User: Which surface does this minibinder cover on its target, the DUF1652 domain-containing protein from the Stutzerimonas stutzeri group?

Target: MSTRIRLPEALAELRQYFLPLRLEAITTSPSTVSLTLIDPRAERATIDDIACGPTLDRSELFALIGQIEARLRLTKPDMLDWLLTHQETSTGR

Starting binder: SRARRVGELLRRLLPAYAGSPERAAIFIDILDALFDQYGEDDDVLAALDDVAKELLDYQRRHGGPRSIILSILRFRRFVRFWRAFRAQRRNQ

Advisor: It covers a mostly helical face, where target Y17, L61, F62, I65 and L84 offer nonpolar surface among the charged E13, R58, E69 and D81. The binder's fourth helix supplies most contacts, while its second helix and the following loop meet target R58. Every structure and outcome here is computed by a prediction model, not measured. Each step is compared with the parent sequence, the best design up to that point.

User: What happens with L70F and R77L?

Advisor: In binder helix 4, L70 rests on target L84, while R77 hydrogen-bonds to target Q87 and the backbone of Y17 and L19. The variant is a poorer predicted binder and is set aside. It cannot be placed reliably, so its contacts are unknown. Leucine's side chain cannot make arginine's hydrogen bonds, a plausible cost, though L70F may contribute.

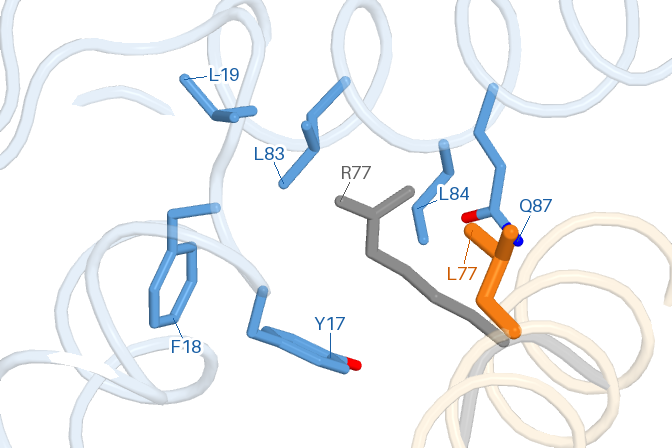
R77L overlaid on the parent's pose, with the old side chain gray, the new one orange, and target residues including Y17, L19 and Q87 blue. In every panel, a dashed line is a polar contact in that particular model; some don't hold up in repeat predictions, and the text doesn't count them.

User: What about G39Q with Q88R?

Advisor: Binder G39, in the loop, grazes target R58, and Q88, in helix 4, grazes target E13. Predicted binding is about the same, so the parent sequence stays. Q39 hydrogen-bonds to target R58 and R88 forms a salt bridge with E13, but binder D36 and E40 lose their bonds to R58. Gains and losses may cancel.

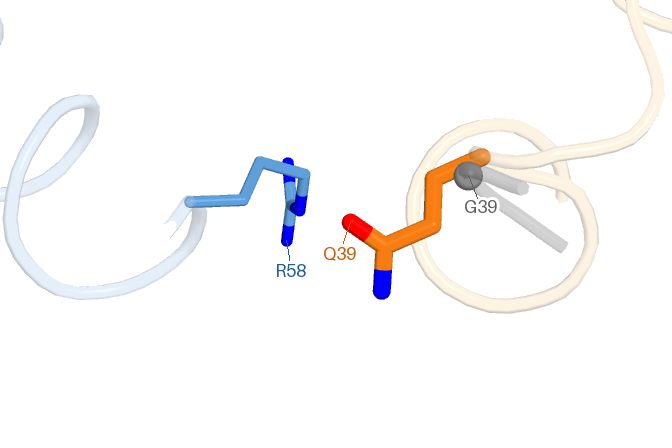
G39Q beside target R58.

User: How do R74L and W82Y fare?

Advisor: In helix 4, binder R74 forms a salt bridge with target E69 and leans on L84, while W82 lies against target R58. This pair gives a far poorer predicted binder and is dropped. No dependable pose emerges. Losing the charge pair is a reasonable suspect, but its effect cannot be separated from that of the smaller ring at 82.

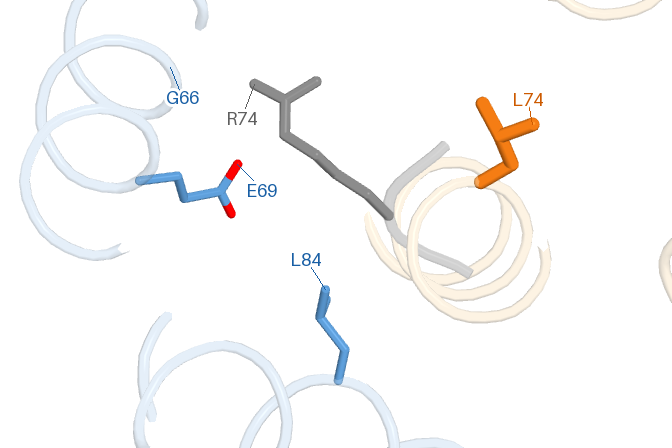
R74L overlaid on the parent's pose, near target G66, E69 and L84.

User: And F78R alone?

Advisor: Binder F78, in helix 4, sits against target Y17, F62 and I65. Arginine here makes a far better predicted binder, and F78R enters the parent sequence. R78 still touches Y17 and F62 but adds no steady contact, so the contacts do not explain the gain. Its long chain may suit the aromatic rings while its charge complements nearby target E69.

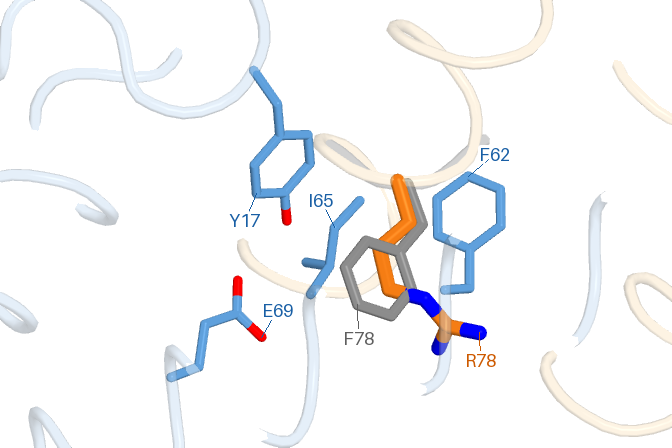
F78R among target Y17, F62, I65 and E69.

User: What does K53G do?

Advisor: Binder K53, in helix 3, has no lasting contact with the target in the parent sequence. The result is neither a better nor a poorer predicted binder, and it is not adopted. Glycine makes no contact either, which fits a position outside the interface.

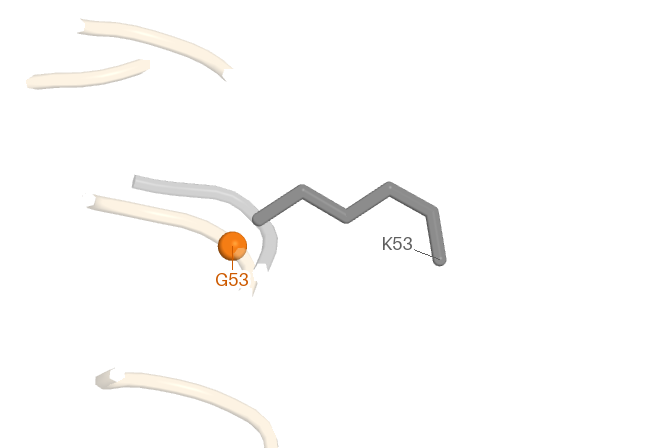
K53G, with no target residue close enough to draw.

User: What if G39A is paired with E54D?

Advisor: Binder G39 only brushes target R58, and E54, in helix 3, has no steady partner on the target. This step yields a better predicted binder, and both mutations carry forward. A39 and binder F35 now rest against R58, and binder D36 forms a salt bridge with it, replacing the E40 bridge and the backbone hydrogen bonds from F35 and D36. Binder F81 also gains target L61, while D54 stays out of contact. Alanine's methyl group may help seat R58, though neither mutation is tested alone.

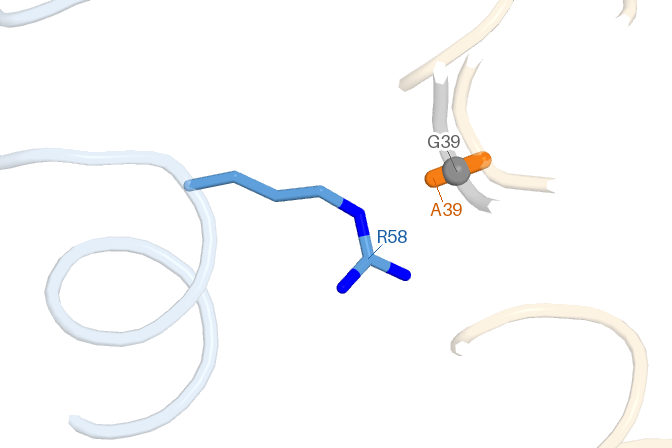
G39A next to target R58.

User: How about R60M and R74M?

Advisor: Binder R60, in helix 3, pairs with target E88, as R74 does with target E69. The methionines make a far poorer predicted binder and are not kept. M60 loses contact, and M74 still touches target E69 and L84 but has no charge. Binder R78 takes up the bridge to E69, while F35, L73 and F81 each lose some packing. A side chain of similar length seems insufficient at one or both sites.

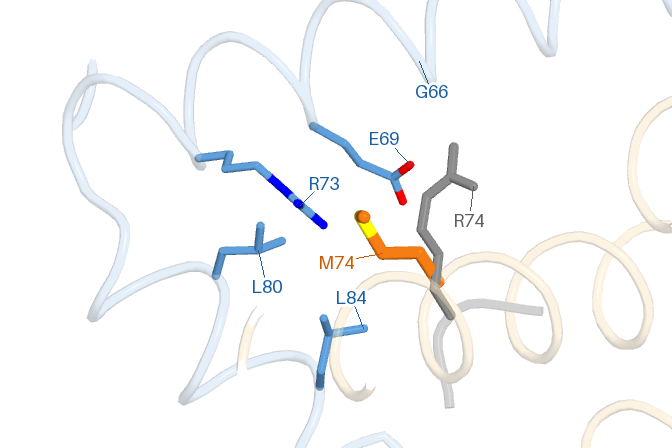
R74M with target residues including E69, L80 and L84.

User: And R66A with R74V?

Advisor: Binder R66, in helix 4, forms a salt bridge with target D81, and R74 spans target E69 and L84. The outcome is again a far poorer predicted binder, leaving the parent sequence unchanged. A66 loses contact, V74 keeps only L84, and binder R78 again pairs with E69. Every replacement of R74 accompanies a large drop, suggesting that its charge matters, although each comes with a second mutation.

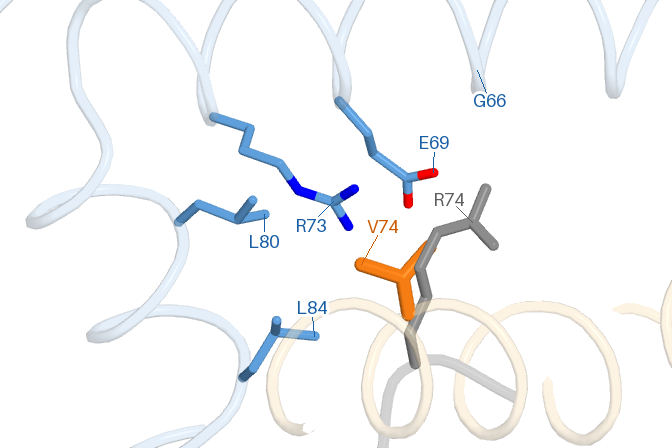
R74V with target residues including G66, E69 and L84.

User: What comes of A18R and L73N?

Advisor: Binder A18, in helix 1, makes no steady target contact, and L73, in helix 4, touches target T85. The variant is a comparable predicted binder and is not taken forward. R18 finds no partner, while N73 hydrogen-bonds with target Q87 and the backbone of L84. Binder R66 loses its bridge to target D81, perhaps offsetting those bonds.

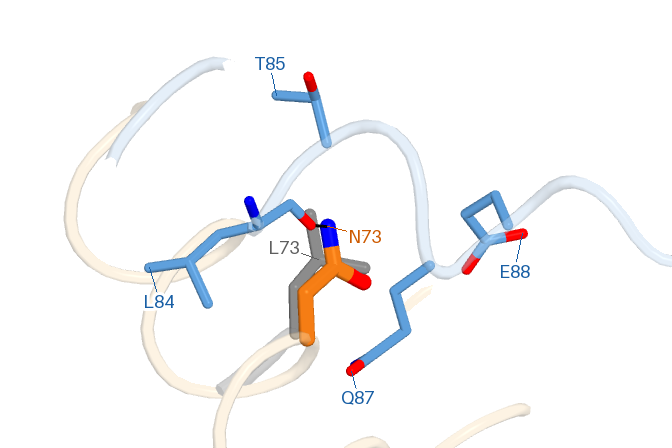
L73N near target L84, T85, Q87 and E88.

User: What about K53G and L73N together?

Advisor: Binder K53 is still off the interface, and L73 lies against target T85. Together they give a better predicted binder, which becomes the parent sequence. G53 has no target contact, while N73 bonds to the target's L84 backbone and to Q87, now with a further hydrogen bond to Q87. A small amide plausibly suits the polar groups where this target helix ends. Yet neither mutation helps in its earlier setting, so the gain belongs to the combination.

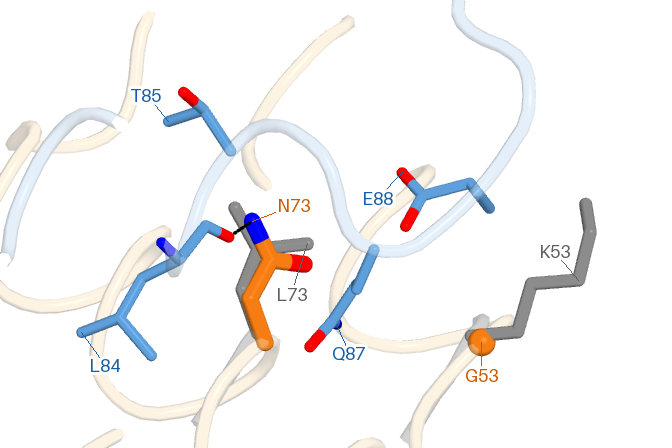
L73N and K53G, with target L84, T85, Q87 and E88.

User: What is the effect of R77I?

Advisor: Binder R77 hydrogen-bonds to the backbone of target Y17, L19 and L83. This single mutation leaves a far poorer predicted binder, so arginine stays. I77 touches target Y17, L84 and Q87 without those bonds, and binder N73 loses its packing against Q87. The site apparently needs a long hydrogen-bond donor that reaches the backbone carbonyls.

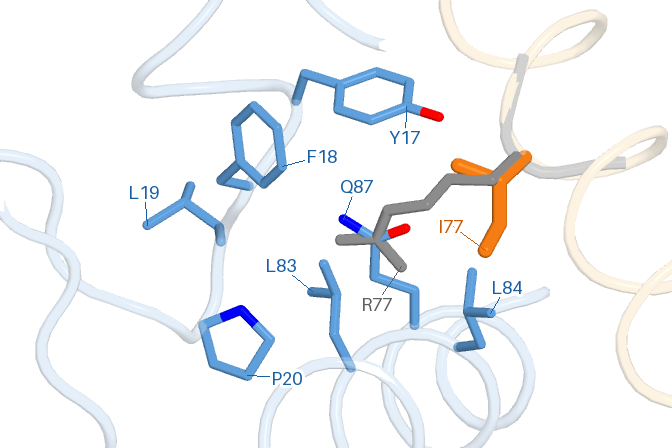
R77I among target residues including Y17, L19, L83 and Q87.

User: How do D36E and E40D compare?

Advisor: Binder D36, in helix 2, pairs with target R58, and E40, in the loop, skims target M1. The swaps produce a poorer predicted binder and are discarded. E36 keeps the salt bridge and D40 has no steady contact. Those small differences do not readily explain the loss.

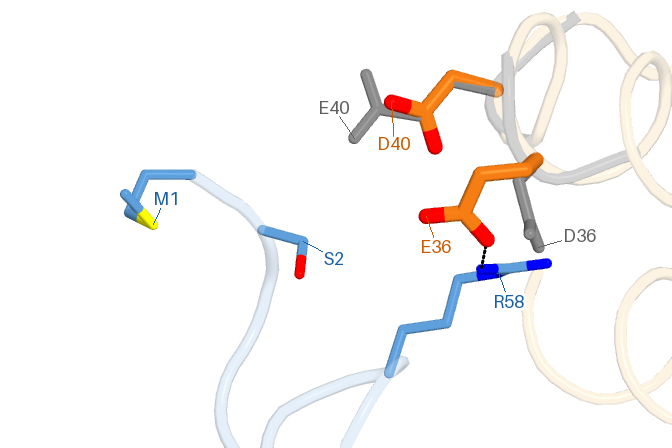
D36E and E40D with target M1, S2 and R58.

User: And R66W plus R77W?

Advisor: Binder R66 now only brushes target D81 and T85, while R77 holds the target backbone at Y17, L19 and L83. A far poorer predicted binder results, and the parent sequence stands. W66 grazes T85. W77 touches target Y17, Q87 and T91 but keeps only the backbone bond to Y17, and binder N73 loses its bond to target L84. As with isoleucine, bulk seems unable to replace arginine's bonding, though W66 may share the blame.

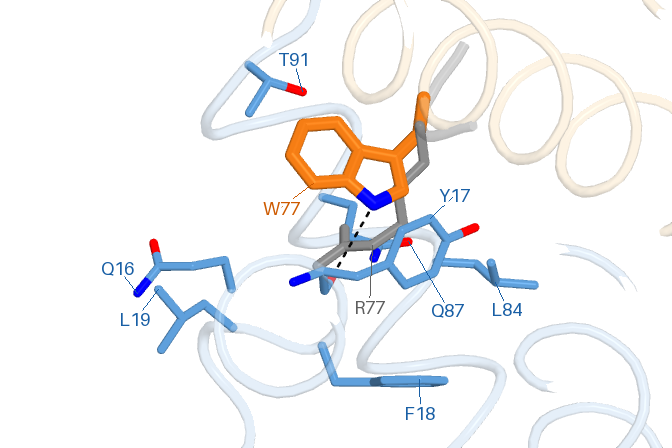
R77W near target residues including Y17, Q87 and T91.

User: What happens with F35K and F81W?

Advisor: Binder F35, in helix 2, lies against target R58 and F62, and F81, in helix 4, nestles among target E13, Y17, L61, F62 and I65. This is a poorer predicted binder, so neither mutation is kept. W81 retains those neighbors, adds target Q16 and hydrogen-bonds to the E13 backbone. K35, however, puts a positive charge near R58, and that repulsion may outweigh anything tryptophan adds.

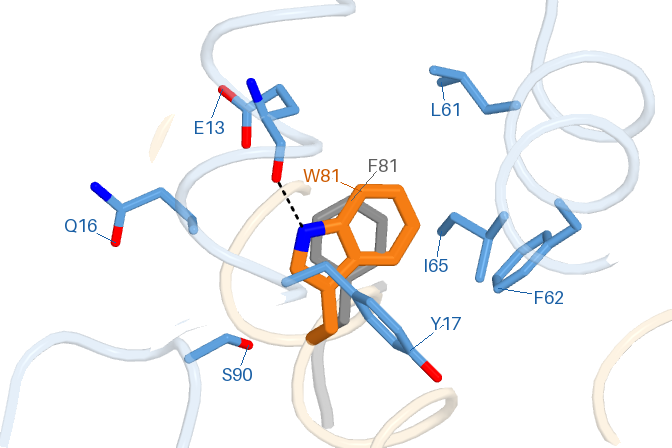
F81W among target residues including E13, Q16, Y17 and F62.

User: How about F35S with L70K?

Advisor: Binder F35 covers target R58 and F62, and L70 meets target L84. The variant is a far poorer predicted binder and is set aside. S35 scarcely reaches R58. K70 keeps L84 and gains a salt bridge with target D81, but binder N73 loses its bond to L84 and R74 loses packing. Both the missing ring and the disturbed neighbors could contribute.

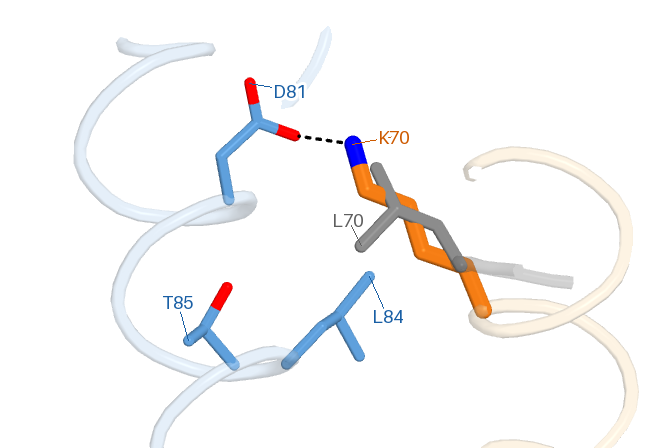
L70K beside target D81, L84 and T85.

User: And F35A by itself?

Advisor: This removes the binder ring that lies against target R58 and F62. It makes a poorer predicted binder, so F35 remains. A35 has only a glancing contact with R58. Lost aromatic packing is the likely cause, consistent with the lysine and serine variants.

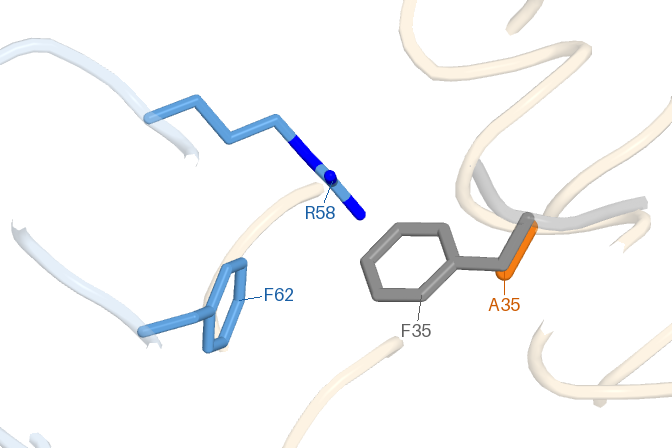
F35A with target R58 and F62.

User: Which design is best overall, and what does this target want?

Advisor: The best carries G39A, K53G, E54D, L73N and F78R. It is a far better predicted binder than the start, with a confidently modelled interface.

Final binder: SRARRVGELLRRLLPAYAGSPERAAIFIDILDALFDQYAEDDDVLAALDDVAGDLLDYQRRHGGPRSIILSINRFRRRVRFWRAFRAQRRNQ

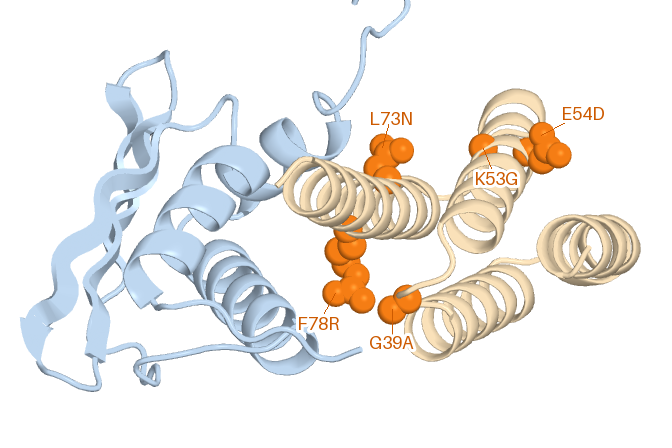
The whole final complex, with the target pale blue, the binder pale orange and side chains that differ from the start as orange spheres.

The predictions favor arginines along binder helix 4: R77 to bond with the target backbone, R78 to lie against target Y17 and F62, and probably R74 to pair with target E69. Binder L70, F81, W82 and F85 supply the surrounding packing, and N73, favored alongside G53, adds hydrogen bonds. Around target R58, they favor a binder with an aromatic ring at 35, aspartate at 36 and alanine at 39. Single mutations support the choices at 35, 77 and 78, while the others rest on paired changes or contacts alone.

They disfavor hydrophobic replacements for binder R74 or R77, and small or positively charged residues at 35. An added salt bridge or hydrogen bond does not ensure better predicted binding when existing contacts are lost along with it.